The target is an archaeal ArnR1-like winged helix-turn-helix domain-containing protein.

Target sequence: MHKKDRRERFDIIYNILTILNNENVYKTILARKAKLDSRSIDKYVNLLQRTNLITVDASKGGRHILKITEKGRAFLNIYEELIRLIRC

Starting minibinder sequence: DENKLILEVFKAFLEIFEDMLKDKDEDEQDYLIMEFLMEAAESKEFQKALEKKDAKTAKKLFIKIFKEFFEKRGLEIDEEIFEELKKLILNQ

A model of the two together, with the target as the first chain:
Amino acid sequence: MHKKDRRERFDIIYNILTILNNENVYKTILARKAKLDSRSIDKYVNLLQRTNLITVDASKGGRHILKITEKGRAFLNIYEELIRLIRC
Amino acid sequence: DENKLILEVFKAFLEIFEDMLKDKDEDEQDYLIMEFLMEAAESKEFQKALEKKDAKTAKKLFIKIFKEFFEKRGLEIDEEIFEELKKLILNQ
Repeated sequence: MHKKDRRERFDIIYNILTILNNENVYKTILARKAKLDSRSIDKYVNLLQRTNLITVDASKGGRHILKITEKGRAFLNIYEELIRLIRC
Repeated sequence: DENKLILEVFKAFLEIFEDMLKDKDEDEQDYLIMEFLMEAAESKEFQKALEKKDAKTAKKLFIKIFKEFFEKRGLEIDEEIFEELKKLILNQ
């Protein structure tokens, strides 16, 4: 059970970064696109900020805009290459 | 399909990593796994091996990065679990 939960969490992380690689979005929009409730999105955003894979900018109009960083894009690339490497 | 199969292999890696970190709570395990993946992503030697499509070198470097990641942080390496990682990565 926990092992499934961990793989699912990293699948979610990958999906979040993929969304942010295509567009900068507010957290509420990201939660909707990723199909996450508010507690879950907060947890992932905090993790991604702590690891410097995203930034949270003070937004126009008081909401925060989430952006992928260069490190976040590197994570997407290595994630895809690592999985291919492990499989081969 | 192909993406689903790729995720199953990554799932096996995560399970091995988790077993190595069994004394840590779930949030710390997530953090350490993320930090490891970033160290691998930032390794110039690993990047070069991937660019050259040199799978043998890339696999050896990945295992080396894993071991060094644990050593520099004072994290214990369970040798039986480490052998499982090597088998998964090297297809032995």

All structures and binding effects described here are computed, and none has been observed experimentally.

The first variant substitutes L37Q in the binder's second helix, and the predicted effect is neutral. L37 lies against target F10 and F75. The glutamine keeps F75 and trades F10 for a hydrogen bond to target Y14, while binder M34 and L14 lose some packing. The new bond may offset the lost nonpolar contact. The starting design remains the reference.

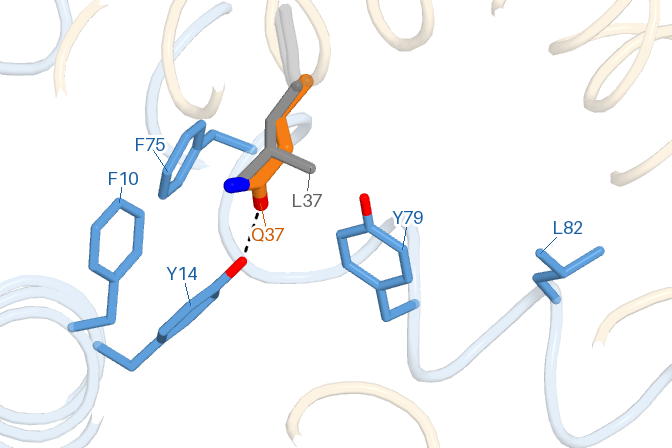
L37Q is shown with the old side chain in gray, the new one in orange, and target residues including F10, Y14 and F75 in blue. Dashes in these pictures mark polar contacts in a single prediction; the discussion ignores those that don't recur across predictions.

E2N, in the binder's N-terminal loop, leaves computed binding about the same. E2 only grazes target R87, whereas the asparagine hydrogen-bonds to it. An exposed bond from a loop probably adds little because water competes for both partners. The substitution is not kept.

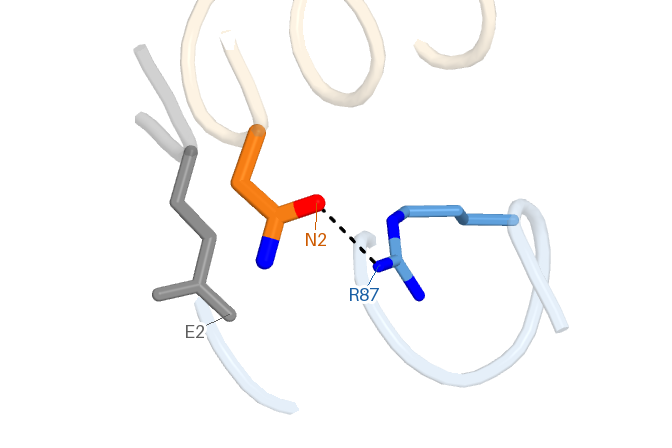
E2N is shown with target R87.

Combining E2Q, Q29F and M38W gives a variant that ranks worse. It has no reliably modelled pose, so only the old contacts offer clues. E2 scarcely reaches the target, but binder Q29 hydrogen-bonds to target R6, which phenylalanine cannot do. Binder M38 fits against target L53, K71 and F75, where a rigid tryptophan may be too bulky. Either could contribute, and the reference stands.

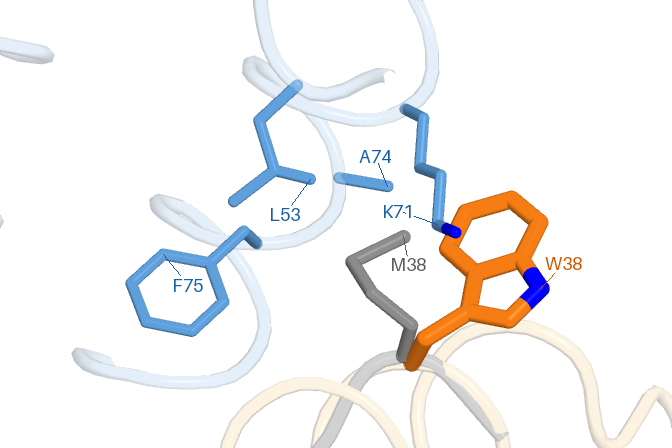
M38W is shown with target L53, K71, A74 and F75.

With E26D and M34Q, both in the second helix, computed binding goes down. The aspartate keeps the backbone hydrogen bond to target R6 and adds salt bridges to R6 and R9. Binder M34 covers target F10, I13, L47, T51 and L53; the glutamine hydrogen-bonds to T51 and reaches F75, but gives up F10, I13 and L47. An amide on this largely nonpolar patch is a plausible cost, although the substitutions are not tested separately. Both are dropped.

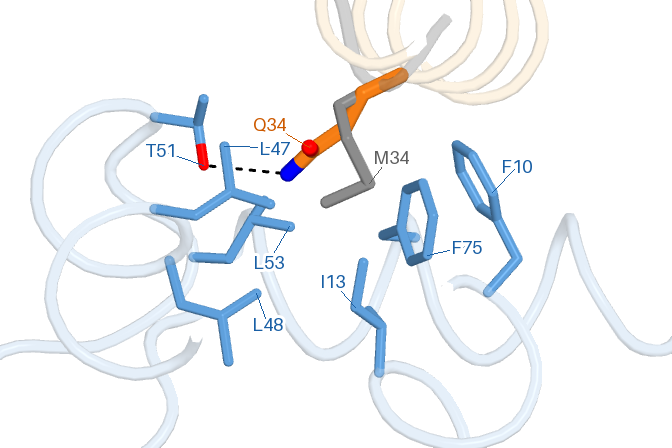
M34Q is shown with target F10, I13, L47, T51, L53 and F75.

Pairing L37Q with K59M is predicted to be strongly deleterious, and the binder's placement becomes uncertain. In the reference, K59 in the fourth helix rests on target L85 and hydrogen-bonds to the backbone of C88. Methionine has no donor for that bond. Since L37Q alone is neutral, the loss points to K59M, at least in combination with Q37. Neither is retained.

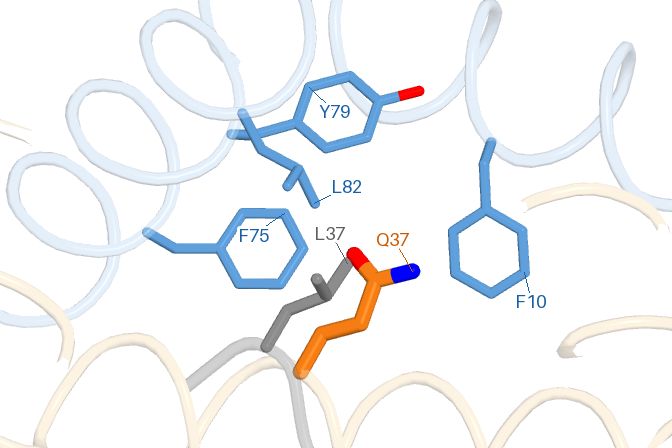
L37Q is shown with target F10, F75, Y79 and L82.

The variant with M34I and Q47M ranks far better. Binder I34 keeps target F10, L47, T51 and L53 and exchanges I13 for F75. A branched, less flexible hydrocarbon may fill this patch at a smaller cost in lost motion. In the third helix, Q47 has no lasting target contact, while M47 brushes target N77 and I78. Elsewhere, binder E26 gains a salt bridge to target K43 and binder M38 reaches target A74, though binder L37 and A41 lose some packing. The credit cannot be divided, and both substitutions enter the new reference.

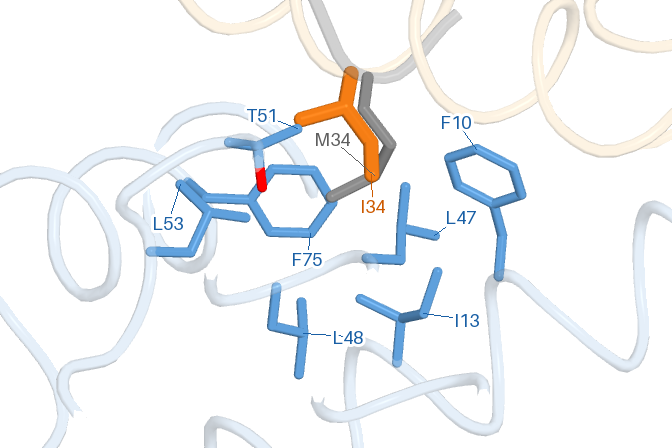
M34I is shown with target F10, I13, L47, T51, L53 and F75.

For I34M, M38N and E68K together, the predicted effect is negative. The restored M34 regains target I13 and loses F75. Binder M38 spans target L53, K71, A74 and F75, but the short, polar asparagine reaches only K71. Binder position 68 makes no persistent contact with either charge. Positions 34 and 38 thus both withdraw from target F75, a plausible source of the decline. The reference is unchanged.

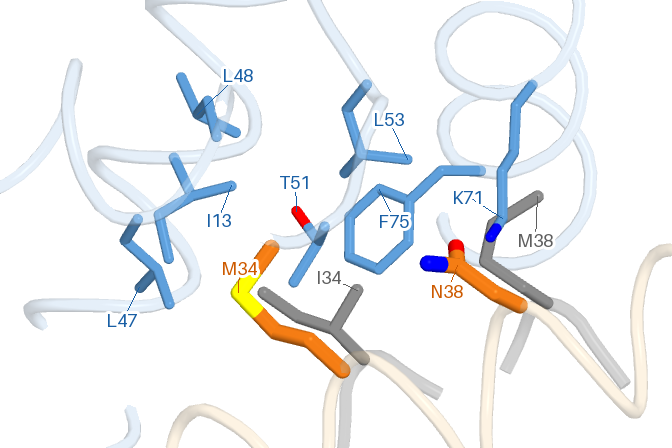
I34M and M38N are shown with target I13, L47, T51, L53, K71 and F75.

E2K with F13L is predicted to be neutral. In the current reference, binder E2 forms a salt bridge with target R87, and F13 in the first helix touches target L82 and I86. Neither replacement holds a contact with the target. These interactions appear dispensable here, but the variant offers no gain and is set aside.

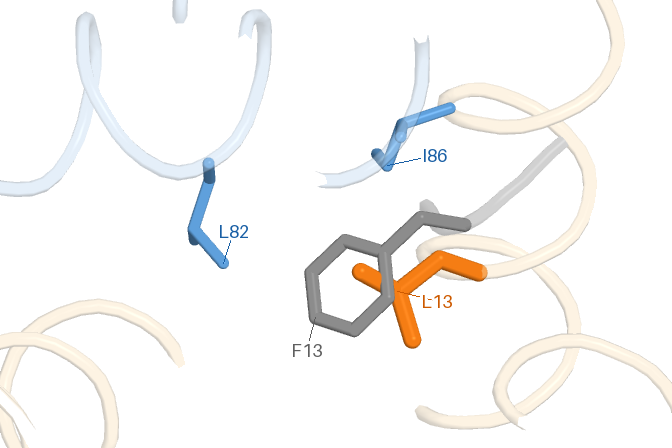
F13L is shown with target L82 and I86.

Substituting F13I and A41I lowers computed binding. I13, like L13 before it, leaves target L82 and I86. In the second helix, I41 adds target A74 to the alanine's contact with I78, but the pose shifts, separating binder E2 from target R87 and binder I6 from I83 and R87. Because the F13 contacts were lost without penalty in the previous variant, crowding at position 41 is a reasonable suspect. Isoleucine could also disturb the binder's own packing at position 13. Neither is adopted.

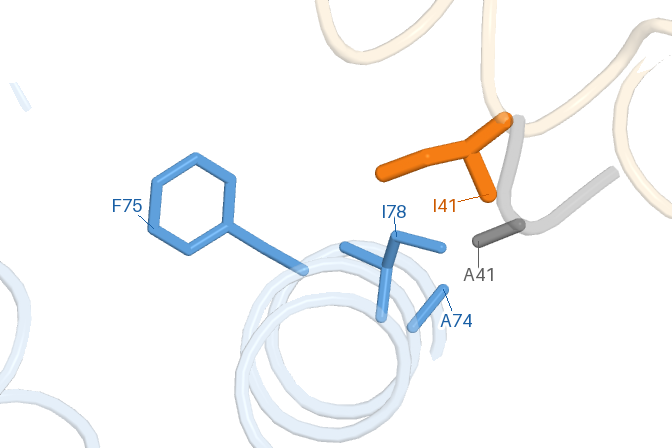
A41I is shown with target A74, F75 and I78.

A55V, in the fourth helix, ranks about level with the reference. The alanine just skims target L85, and the valine skims both L85 and C88, while binder L7 loses contact with target R7. The added bulk seems too peripheral to bury useful surface, so A55 stays.

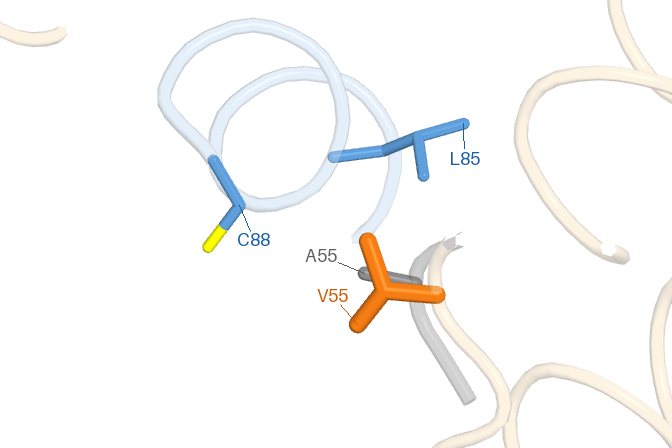
A55V is shown with target L85 and C88.

Computed binding falls sharply with I34E and F46Y. The glutamate abandons target F10, L47, T51, L53 and F75 for a salt bridge with R9. Binder F46, in the third helix, packs against target I78 and L85, whereas the tyrosine makes only glancing contact with these and E81. The pose shifts, and the N-terminal loop exchanges R87 and R7 contacts for others with target Y14 and I83. Burying a carboxylate is costly, so E34 probably cannot occupy the nonpolar patch, but the tyrosine hydroxyl may also contribute. Both are discarded.

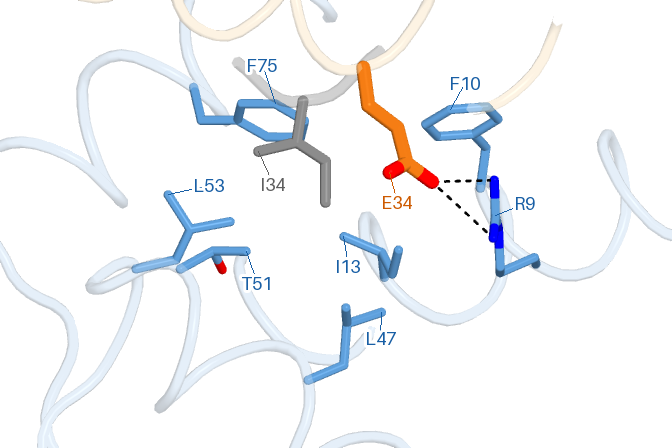
I34E is shown with target R9, F10, L47, T51, L53 and F75.

L5Q with E28H produces no appreciable change in computed binding. Loop position 5 stays clear of the target with either residue. In the second helix, histidine loses the salt bridge from E28 to target R50, and nearby binder residues lose contacts with target R6 and K43. These polar interactions appear to contribute little net stability. The reference is retained.

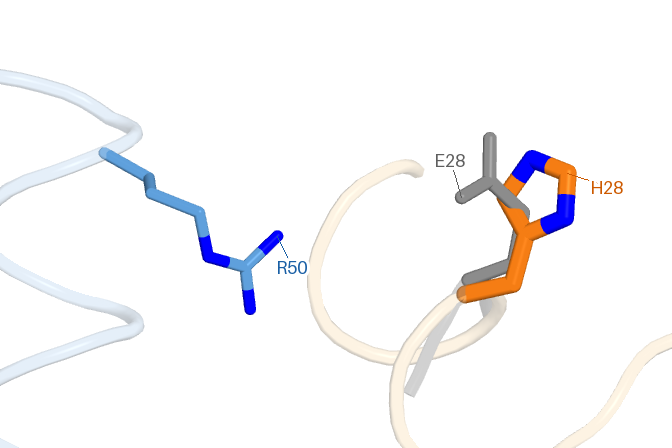
E28H is shown with target R50.

V9G, near the start of the first helix, is predicted to be strongly beneficial. The valine packs against target I86, which the glycine hardly touches. Binder F46 gains target L82 and binder A58 gains target L85, while binder E2 and I6 lose R87 and binder L7 loses target R7. These contacts do not fully explain so large a gain. Removing the side chain, or freeing the backbone, may let the binder settle more closely around the target's C-terminal helix. This variant becomes the reference.

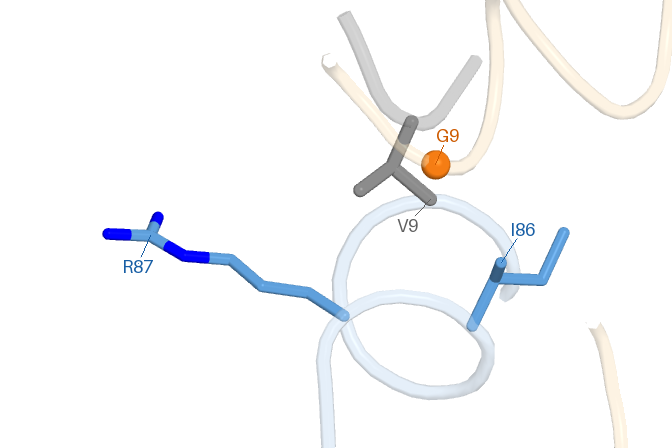
V9G is shown with target I86 and R87.

Adding L7S, D27E and K59R gives a variant that ranks better. Loop residue L7 has no stable contact in the reference, but the serine hydrogen-bonds to the backbone of target I83 and I86 and lies against R87. Binder G9 and F10 also form backbone-to-backbone hydrogen bonds with target R87 and I86, respectively. Binder R59 keeps the lysine's packing on target L85 and adds a hydrogen bond to its backbone. D27E merely exchanges a faint contact with target K43 for faint ones with L47 and R50. Satisfying exposed backbone groups at the end of the target's helix is a likely explanation, though no substitution is isolated. All three are carried forward.

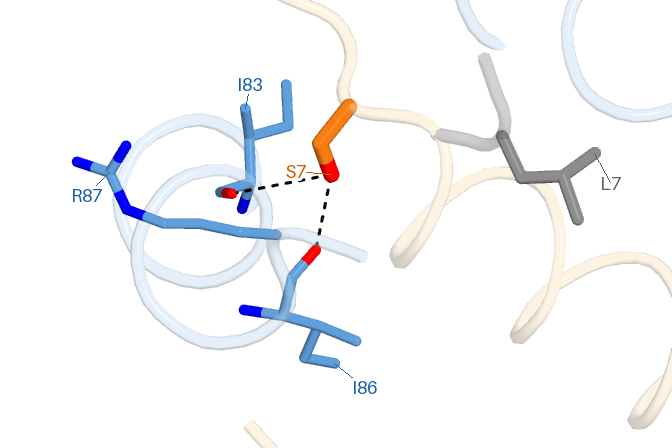
L7S is shown with the old binder laid onto the new pose, beside target I83, I86 and R87.

The predicted effect of D30E, in the second helix, is neutral. Binder D30 forms a salt bridge with target R9 and touches F10. The longer glutamate keeps both, adds a salt bridge to K43 and packs on R9 and L47, but binder I34 loses target F10. The gains and the loss may cancel, and D30 remains.

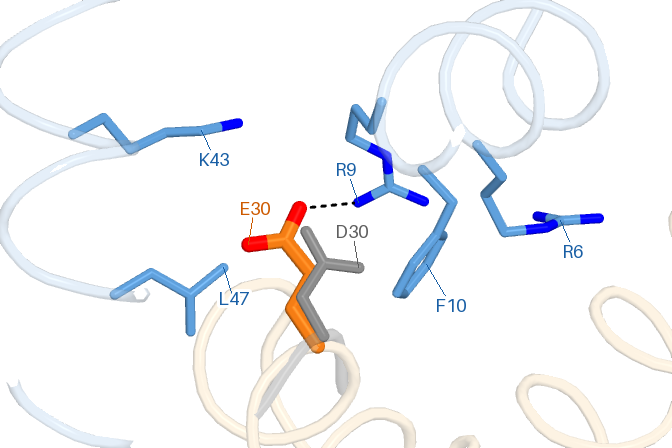
D30E is shown with target R9, F10, K43 and L47.

With I33R and M38N, the variant ranks far worse. Binder I33 packs on target F10; the arginine keeps that contact but brings a positive charge close to target R9. N38 again retains only target K71, giving up L53, A74 and F75. The pose shifts, breaking the backbone hydrogen bonds of binder G9 and F10 and the salt bridge from binder E28 to target R50. Charge repulsion and lost nonpolar packing probably both contribute. The reference stands.

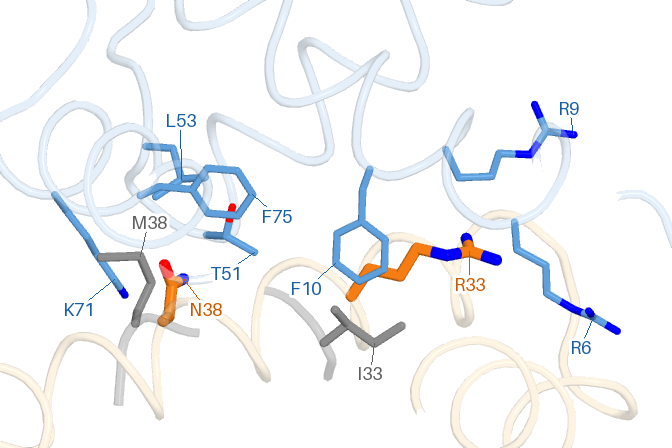
M38N and I33R are shown with target R9, F10, L53, K71 and F75.

The best design overall carries L7S, V9G, D27E, M34I, Q47M and K59R. It ranks far better than the start, and its interface is predicted with confidence.

Final sequence: DENKLISEGFKAFLEIFEDMLKDKDEEEQDYLIIEFLMEAAESKEFMKALEKKDAKTARKLFIKIFKEFFEKRGLEIDEEIFEELKKLILNQ

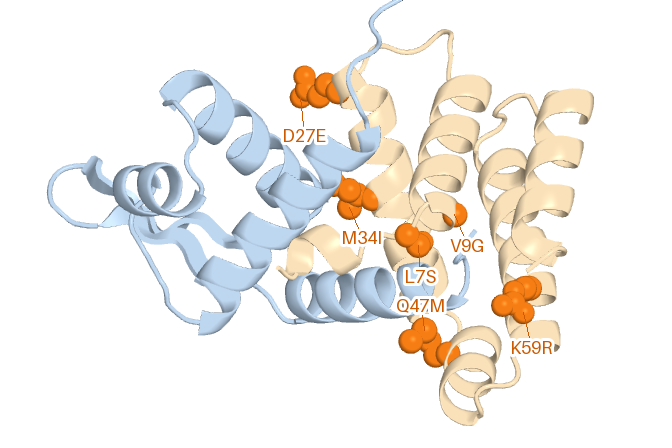
The whole final complex is shown with the target in pale blue, the binder in pale orange, and side chains that differ from the start as orange spheres.

The predictions favor a binder that covers two nonpolar regions of this target. On the patch formed by target F10, L47, T51, L53 and F75, they favor hydrophobic residues in the binder's second helix: I33, I34 and M38. Along target I78, L82, I83, L85 and I86, the modelled interface relies on binder F10, F46 and F62, supported by A41, M47, L50, L88 and I89.

At the target's C-terminal end, the predictions favor room and hydrogen bonding. Glycine at binder position 9 gives the clearest gain from a single substitution, and the best design uses S7 and R59 to bond to the target backbone. Acidic binder residues complement target R9, R50 and K71, but adding or removing peripheral salt bridges generally changes computed binding little.

The features to avoid, mostly inferred from combined substitutions, are polar or charged residues at binder positions 34 and 38, a positive charge at 33 beside target R9, extra bulk at 38 or 41, and a side chain at 59 that cannot donate a hydrogen bond.